# Mutating an antibody Fv against a DUF35 domain protein

This site on a DUF35 domain-containing protein from Natrialbaceae poses a problem of mixed chemistry. Its strands interleave nonpolar and polar side chains, a helix adds aromatic rings, and the surrounding loops carry charges. A binder has to cover the greasy patches without stranding polar groups away from water.

Target sequence: MQPWFVDFAEGIDDGDPIYLACAECGSTALPPRTVCPECGTRTLEERSLAETATVTASTTIFSSIPEFADETPYTVVIAAFDEGVQLTGQLRGADEVDRGESVTVNVEERGDDEWLITFSPTD

Starting Fv: VH: QVQLVESGGGVVRPGRSLRLSCAASGFNLEFYDMNWVRQAPGKGLEWVAYISDDGDDKYYRDSVKGRFTISRDDSKNTLYLQMNSLRTEDTAVYYCARVQVIFFSSYSTPTYLDVWGLGTTVTVSS VL: DIVMTQSPLSLSVTPGEPASISCRSSQSLGLSLSSEFADWYLQKPGHSPQLLIYLTLLRASGVPDRFSGSGSGTEYTLKISRVEAEDVGVYYCMQSDDSSSTFGQGTKLEIK

The two are predicted to dock like this:
């Protein structure tokens, strides 16, 4: 599981994240699979994920456990891509975003092969 | 049609054993972590056990640890719960549930239970 | 271990009126980072539980938009903007850490 996520995150960093989609039903296979998780066919295609997504929800974390108190406040964003992929990440470049707002996906390297998905307002 | 169907429940005396099965259809079990959750008569939901998709990680609530064993046979698309040394407080409806994962970071992947089985009743009484 | 405490434990609501259910997680030694979110499940009378809200915020497929979730830190809320007769049942919040999952005690919703 971890190695595929590192590859995916590096793809975001490089501007060309790859995911698998079923050629028969269009379902996404993220994490990568050898068979479609919906219909069971083996016809899966690589596709490039868009750079932008639409915010579906957000919430701001003001208090956390003591180990992470100095990382607050931070905003968590849930965003949907037109391709049907949904990702969760931390907001950057703004304090808040509204539902329906356009965001650009990025990643931050947080340690050896430790990646965090981030979103920033488009513009 | 994604579905989970449990079986193997029954009435047994304390100290005996039962094995529950959970048959998955409409999806490949091998792609998913799985849970067992139980509900005593007139009570709330109680998590019992977890198994990872590759079977390498298993976790149990403290009150069943050492007595219950979760396992999977992905070639039969079936999840199991072996329940040994049963006690009256193990009396419940037992549900299996499919775990979904949301990708957030390489060190935090939130999960939720998106598909629940129909339940099978276990009664432990003298 | 996480302890999830729901309030109220029972709720009687006139159809068309709003309802609100809260869930507080305790902090215990070893609380996982992955427990920043809560999920909500509905068990209708005579049925298995069903996912209602996940990641604190998102409605499961087929869940009406009168249901909404919110929360941060240790406090989470499920709101129903206008209660309907089909909303009767027991509502459960849940959190997971790296090695365990915990449900709240449940909130029984009835129609007045």
């Amino acid at each position: 599981m971890q190695p595929w996520f590192v590859d995916f995150a590096e793809g975001i960093d490089d501007g060309d994240p790859i995911y698998l989609a079923c050629a028969e039903c269009g379902s996404t296979a993220l994490p990568p699979r050898t068979v479609c998780p919906e219909c069971g066919t083996r016809t899966l295609e690589e596709r490039s994920l868009a750079e932008t997504a639409t915010v579906t929800a957000s919430t701001t974390i003001f208090s956390s456990i003591p180990e992470f108190a100095d990382e607050t406040p931070y905003t968590v964003v849930i965003a949907a891509f037109d391709e049907g992929v949904q990702l969760t990440g931390q907001l950057r470049g703004a304090d808040e975003v509204d539902r329906g707002e356009s965001v650009t996906v990025n990643v931050e390297e947080r340690g050896d092969d430790e990646w965090l998905i981030t979103f920033s307002p488009t513009d | 049609q994604v579905q989970l169907v449990e079986s193997g429940g029954g009435v047994v005396r304390p100290g005996r054993s039962l094995r529950l099965s959970c048959a998955a259809s409409g999806f490949n079990l091998e792609f998913y972590d799985m849970n067992w959750v139980r509900q005593a008569p007139g009570k709330g939901l109680e998590w019992v056990a977890y198994i990872s998709d590759d079977g390498d990680d298993k976790y149990y609530r403290d009150s069943v640890k050492g007595r219950f064993t979760i396992s999977r046979d992905d070639s039969k698309n079936t999840l199991y719960l072996q329940m040994n040394s049963l006690r009256t407080e193990d009396t419940a409806v037992y549900y299996c549930a499919r775990v979904q994962v949301i990708f957030f970071s390489s060190y935090s992947t939130p999960t939720y239970l998106d598909v629940w089985g129909l339940g099978t009743t276990v009664t432990v009484s003298s | 271990d996480i302890v999830m405490t729901q309030s109220p434990l029972s709720l009687s609501v006139t159809p068309g009126e709003p309802a609100s259910i809260s869930c507080r997680s305790s902090q215990s030694l070893g609380l996982s980072l992955s427990s920043e979110f809560a999920d909500w499940y509905l068990q209708k009378p005579g049925h298995s539980p069903q996912l209602l809200i996940y990641l604190t915020l998102l409605r499961a497929s087929g869940v009406p938009d009168r249901f909404s979730g919110s929360g941060s830190g240790t406090e989470y809320t499920l709101k129903i903007s206008r209660v309907e007769a089909e909303d009767v049942g027991v509502y459960y919040c849940m959190q997971s850490d790296d090695s365990s999952s915990t449900f709240g005690q449940g909130t029984k919703l009835e129609i007045k």

All structures and outcomes here come from a prediction model rather than measurement, so real binding may differ. Binder residues carry H: (heavy chain) or L: (light chain), and target residues have no prefix. Numbering is sequential along each chain. Each variant is built on and compared with the incumbent, the best design so far.

## H:Y107L+L:L29D

H:Y107L+L:L29D is predicted to bind more tightly than the starting design and becomes the incumbent. In CDR-H3, H:Y107 lies against R110 and E114, whereas the smaller leucine meets E67. Neither residue at L:29 holds a steady target contact, although nearby L:L33 now reaches S63 and S64. The gain may reflect better seating of either loop.

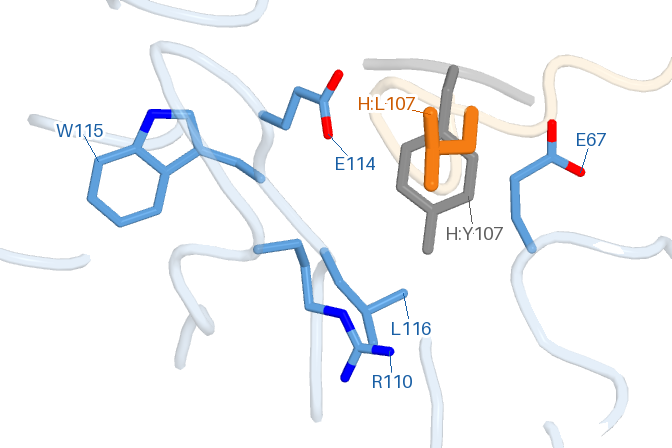
H:Y107L near E67, R110 and E114, with the old side chain gray, the new one orange and target residues blue. Throughout, dashed lines are the polar contacts of just the one model drawn; the text follows the consensus of the predictions, so the two can differ.

## H:I102L+H:F103Y

Against the target, the H:I102L+H:F103Y form is modelled to perform on a par with the incumbent, which stays. Leucine at H:102 only grazes T88, as isoleucine does. Tyrosine at H:103 keeps the ring against W4, F5 and P31, so this aromatic patch seems to tolerate a hydroxyl.

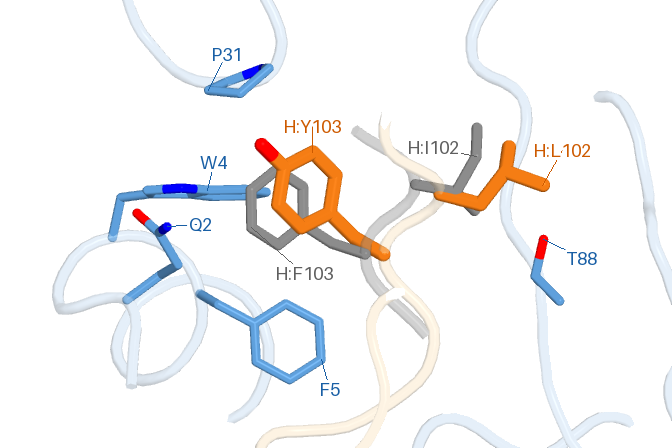
H:I102L+H:F103Y with W4, F5, P31 and T88.

## H:I102L+H:P110L

Carrying H:I102L+H:P110L, the predicted complex appears far more stable, and both mutations are kept. H:L102 now rests against Q86 and T88, and H:L110 reaches T88 where proline has no steady contact. Elsewhere, H:N28 forms a backbone hydrogen bond with P37, and E38 gains a hydrogen bond from H:Y32 and a salt bridge with H:R98. L:L33 leaves S63 and S64.

Replacing the rigid proline may let CDR-H3 settle its leucines around T88, but H:P110L is not tested alone.

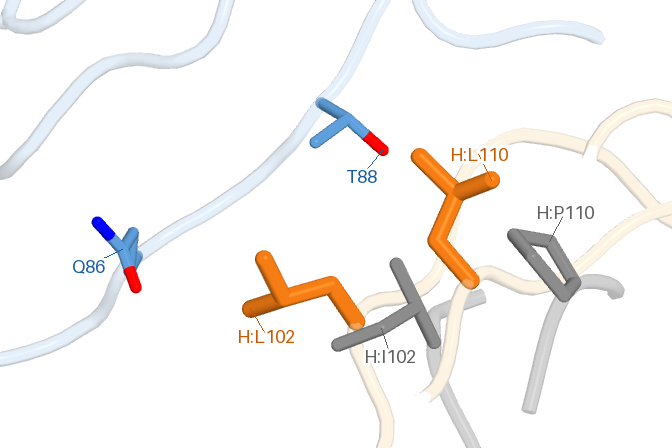
H:I102L+H:P110L with Q86 and T88.

## H:F103Y+H:F104Y

The H:F103Y+H:F104Y variant is expected to lose affinity and is dropped. H:F104 lies across F68, V76, T88, G89, Q90 and L116. Tyrosine there gains a hydrogen bond to Q90 but gives up F68 and V76, while H:Y103 keeps its aromatic neighbours but loses the backbone bonding to T88. Since H:F103Y seemed tolerated earlier, a hydroxyl that draws the H:104 ring off nonpolar surface is the likelier cause.

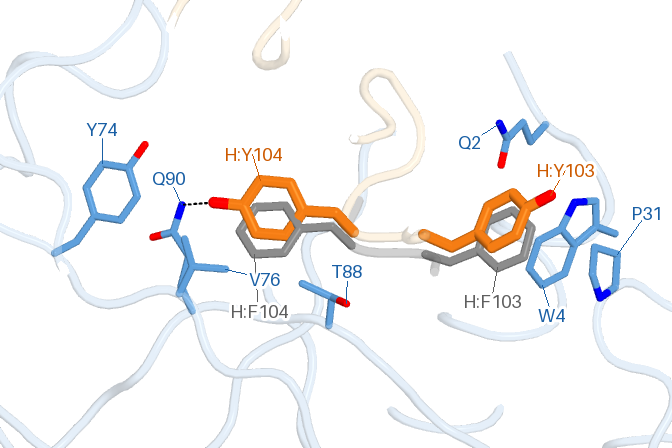
H:F103Y+H:F104Y with W4, P31, V76, T88 and Q90.

## H:F104W+L:E36L

If H:F104W+L:E36L is made, predicted binding is far poorer, so the incumbent stands. Tryptophan keeps most of phenylalanine's contacts but exchanges F68 for Y74. Leucine at L:36 gives up I61 and a hydrogen bond to S63, moving to S64 and I65. The heavy chain's bonds to P37 and E38 also vanish, suggesting that the Fv shifts to accommodate one or both changes.

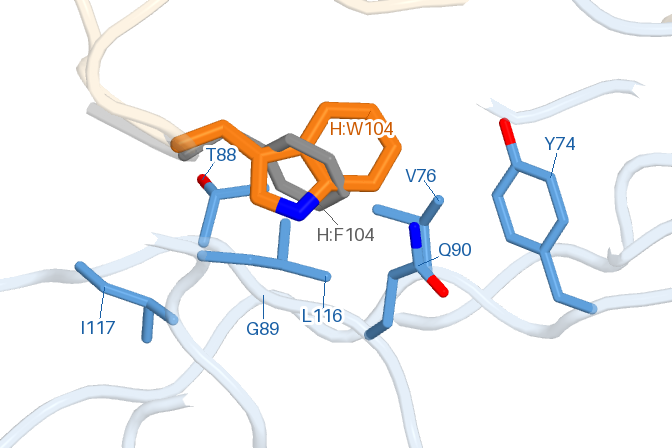
H:F104W with Y74, V76, T88, Q90 and L116.

## H:N28F+H:S106H

In the H:N28F+H:S106H variant, the modelled interaction is greatly weakened, and neither mutation is kept. H:F28 touches P37 and G40 but lacks the backbone bond to P37. H:S106 fits between F5 and E114 and bonds to the W115 backbone through both its main chain and its hydroxyl. Histidine keeps the main-chain bond, loses the side-chain one and trades E114 for Q2. Added bulk seems a poor substitute for these hydrogen bonds.

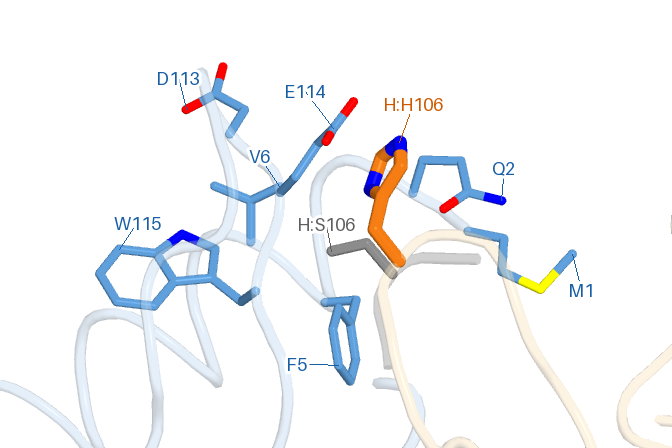
H:S106H with Q2, F5, E114 and W115.

## H:Y32H+H:S106D

H:Y32H+H:S106D is predicted to bind far more loosely than the incumbent and is set aside. Histidine at H:32 loses tyrosine's contact with P37 and its bond to E38. Aspartate at H:106 preserves the bonding to W115 but no longer touches E114. Repulsion from D113 and E114 is plausible, though it cannot be separated from the loss in CDR-H1.

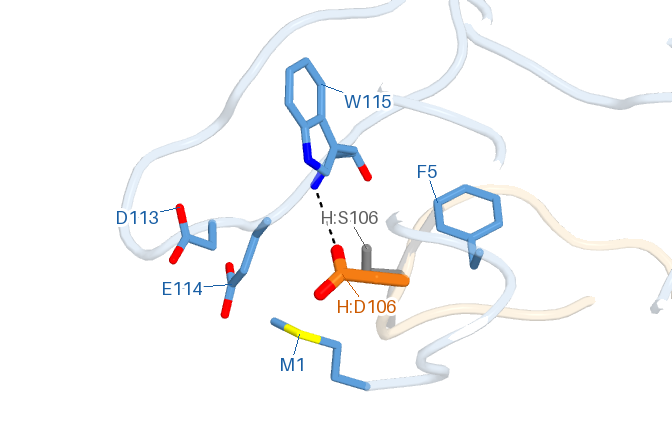
H:S106D with F5, D113, E114 and W115.

## H:F103Y+L:E36Q

The H:F103Y+L:E36Q form is computed to perform better against the target and becomes the incumbent. H:Y103 retains phenylalanine's contacts, including the backbone bonding to T88. Glutamine at L:36 stays on I61 and exchanges the S63 hydrogen bond for contact with I65. Around it, the L:S28 backbone bonds to S63, L:D29 bonds to the S64 backbone, and L:L33 meets Y74.

A neutral amide may sit more easily than a carboxylate beside these isoleucines, though the tyrosine could also contribute. The gain comes even as H:Y32 and H:R98 lose their bonds to E38.

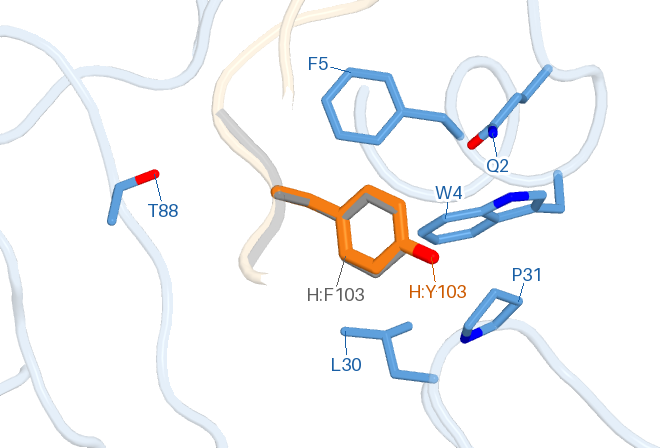
H:F103Y with W4, F5, P31 and T88.

## H:Y103M+L:S28L

With H:Y103M+L:S28L, the modelled complex appears far less stable, and the incumbent remains. Methionine still reaches W4 and F5, but P31 and the backbone bonding to T88 are lost. Leucine at L:28 loses the bond to S63 and finds no new partner. A flexible chain may brace CDR-H3 less well than a flat ring, but either mutation could be responsible.

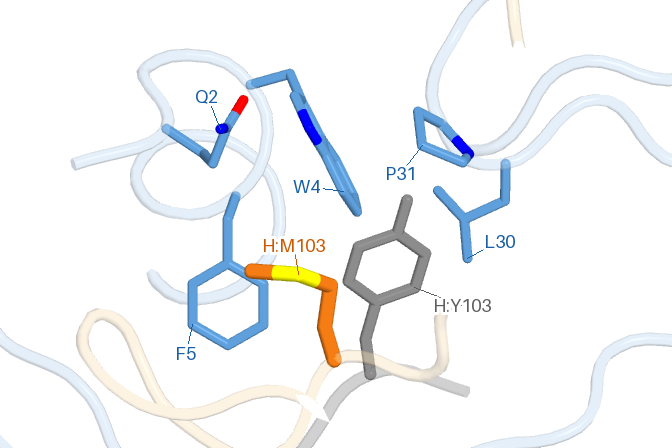
H:Y103M with W4, F5 and P31.

## H:L102F+H:S106W

The H:L102F+H:S106W variant is expected to lose much affinity and is discarded. Phenylalanine at H:102 keeps Q86 but loses T88. Tryptophan at H:106 spreads onto M1, F68 and R110, yet lacks serine's side-chain bond to W115. H:Y103 also loses its bonding to T88, so the larger rings probably lift the loop from that strand.

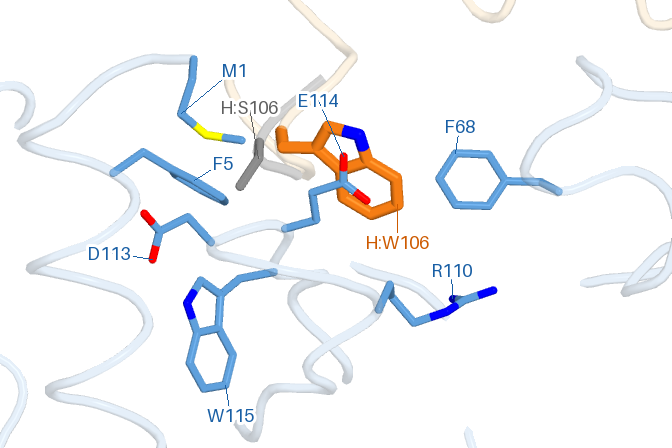
H:S106W with M1, F68, R110, E114 and W115.

## H:F104S+H:S106I

If H:F104S+H:S106I is made, binding is predicted to be far poorer, and the pair is not retained. Serine at H:104 merely brushes T88, forfeiting the ring's broad contact and the backbone bond to I117. Isoleucine at H:106 moves to F68 and L116 and makes no bond to W115. Together they appear to remove both the loop's hydrophobic anchor and its pairing with the target strand.

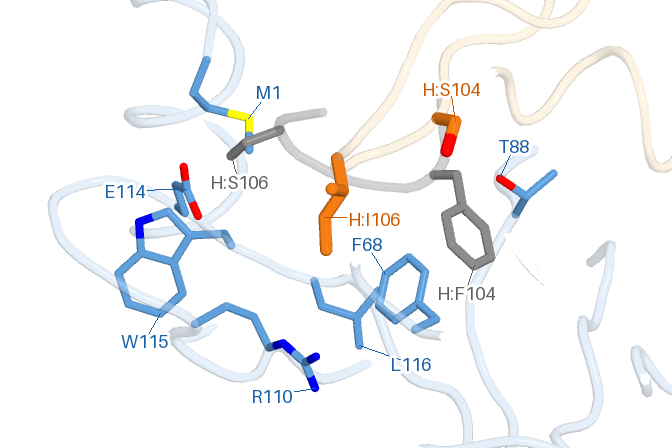
H:F104S+H:S106I with F68, T88, W115 and L116.

## L:Y54R+L:R59K

In the L:Y54R+L:R59K variant, the predicted interaction is roughly preserved, leaving the incumbent in place. Arginine at framework position L:54 hydrogen-bonds to Q86, which tyrosine only skims. L:R59 sits near the like-charged R99, whereas lysine has no steady target contact. Both changes look helpful, and the contacts do not explain the lack of gain.

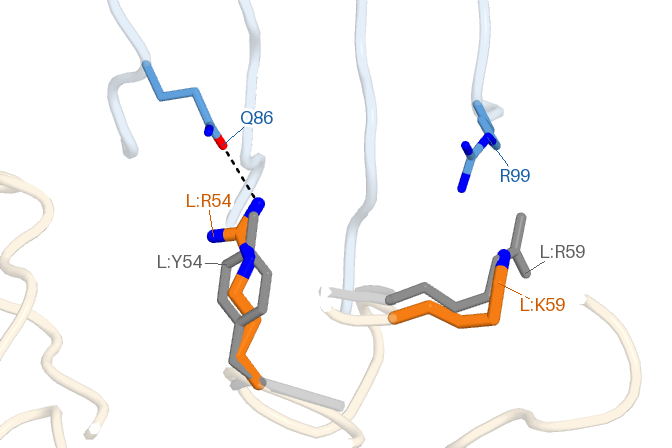
L:Y54R+L:R59K with Q86 and R99.

## H:S108N+L:L33Y

H:S108N+L:L33Y is computed to bind far more loosely and is dropped. H:S108 hydrogen-bonds to E67, while asparagine makes only glancing contact with E67 and F68. Tyrosine at L:33 keeps I65, swaps Y74 for F68 and bonds to Q90. H:N28 also loses its bonds to C36 and P37, hinting at a disturbance beyond the mutated loops.

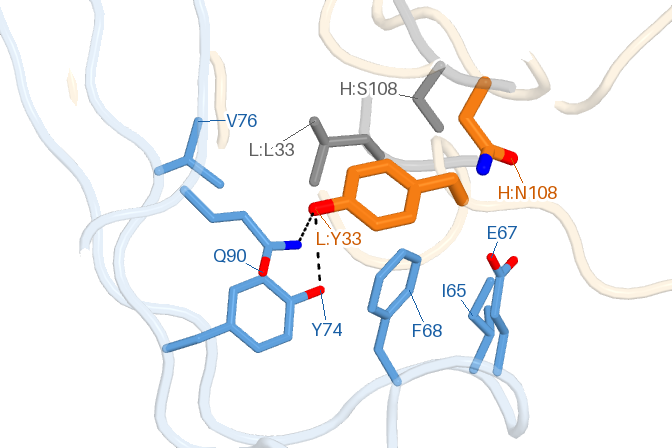
H:S108N+L:L33Y with I65, E67, F68, Y74 and Q90.

## H:L102G+L:F37W

Against the target, the H:L102G+L:F37W form is predicted to perform far worse and is not kept. Glycine has no side chain to cover Q86 and T88. L:F37 spans T59, I61 and V76, but tryptophan retains only V76, perhaps because it is too large to lie the same way. Either loss of packing could account for the decline.

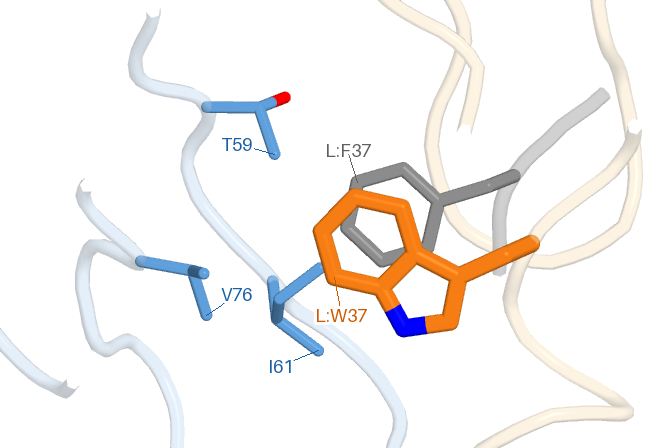
L:F37W with T59, I61 and V76.

## The design with H:I102L+H:F103Y+H:Y107L+H:P110L+L:L29D+L:E36Q

This combination is the best overall. It is predicted to bind far better than the starting Fv, and its interface is modelled with confidence.

Final Fv: VH: QVQLVESGGGVVRPGRSLRLSCAASGFNLEFYDMNWVRQAPGKGLEWVAYISDDGDDKYYRDSVKGRFTISRDDSKNTLYLQMNSLRTEDTAVYYCARVQVLYFSSLSTLTYLDVWGLGTTVTVSS VL: DIVMTQSPLSLSVTPGEPASISCRSSQSDGLSLSSQFADWYLQKPGHSPQLLIYLTLLRASGVPDRFSGSGSGTEYTLKISRVEAEDVGVYYCMQSDDSSSTFGQGTKLEIK

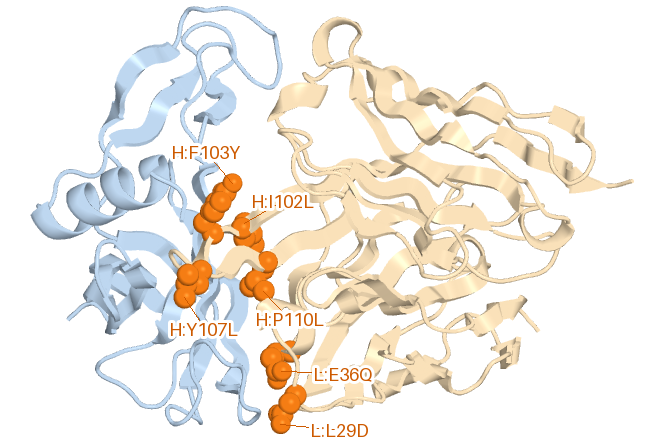
The whole final complex, with the target pale blue, the binder pale orange and side chains that differ from the start as orange spheres.

## What the target wants

The predictions favor a CDR-H3 that pairs its backbone with T88, W115 and I117. Its preferred side chains are phenylalanine or tyrosine at H:103 against W4, F5 and P31, phenylalanine at H:104 over V76 and L116, and leucines at H:102 and H:110 beside T88. Small serines at H:106 and H:108 supply hydrogen bonds to W115 and E67.

On the flanks, the favored design holds CDR-H1 against the loop from R33 to P37 through H:N28 and H:F31. In the light chain, neutral L:Q36 and nonpolar L:L33 and L:F37 cover I61, I65, Y74 and V76.

Because the mutations come in pairs, these preferences are inferences. The predictions argue against bulk or negative charge at H:106, replacing phenylalanine at H:104, removing the ring at H:103, and glycine or a large ring at H:102. They also disfavor new side-chain contacts that come at the cost of backbone hydrogen bonds.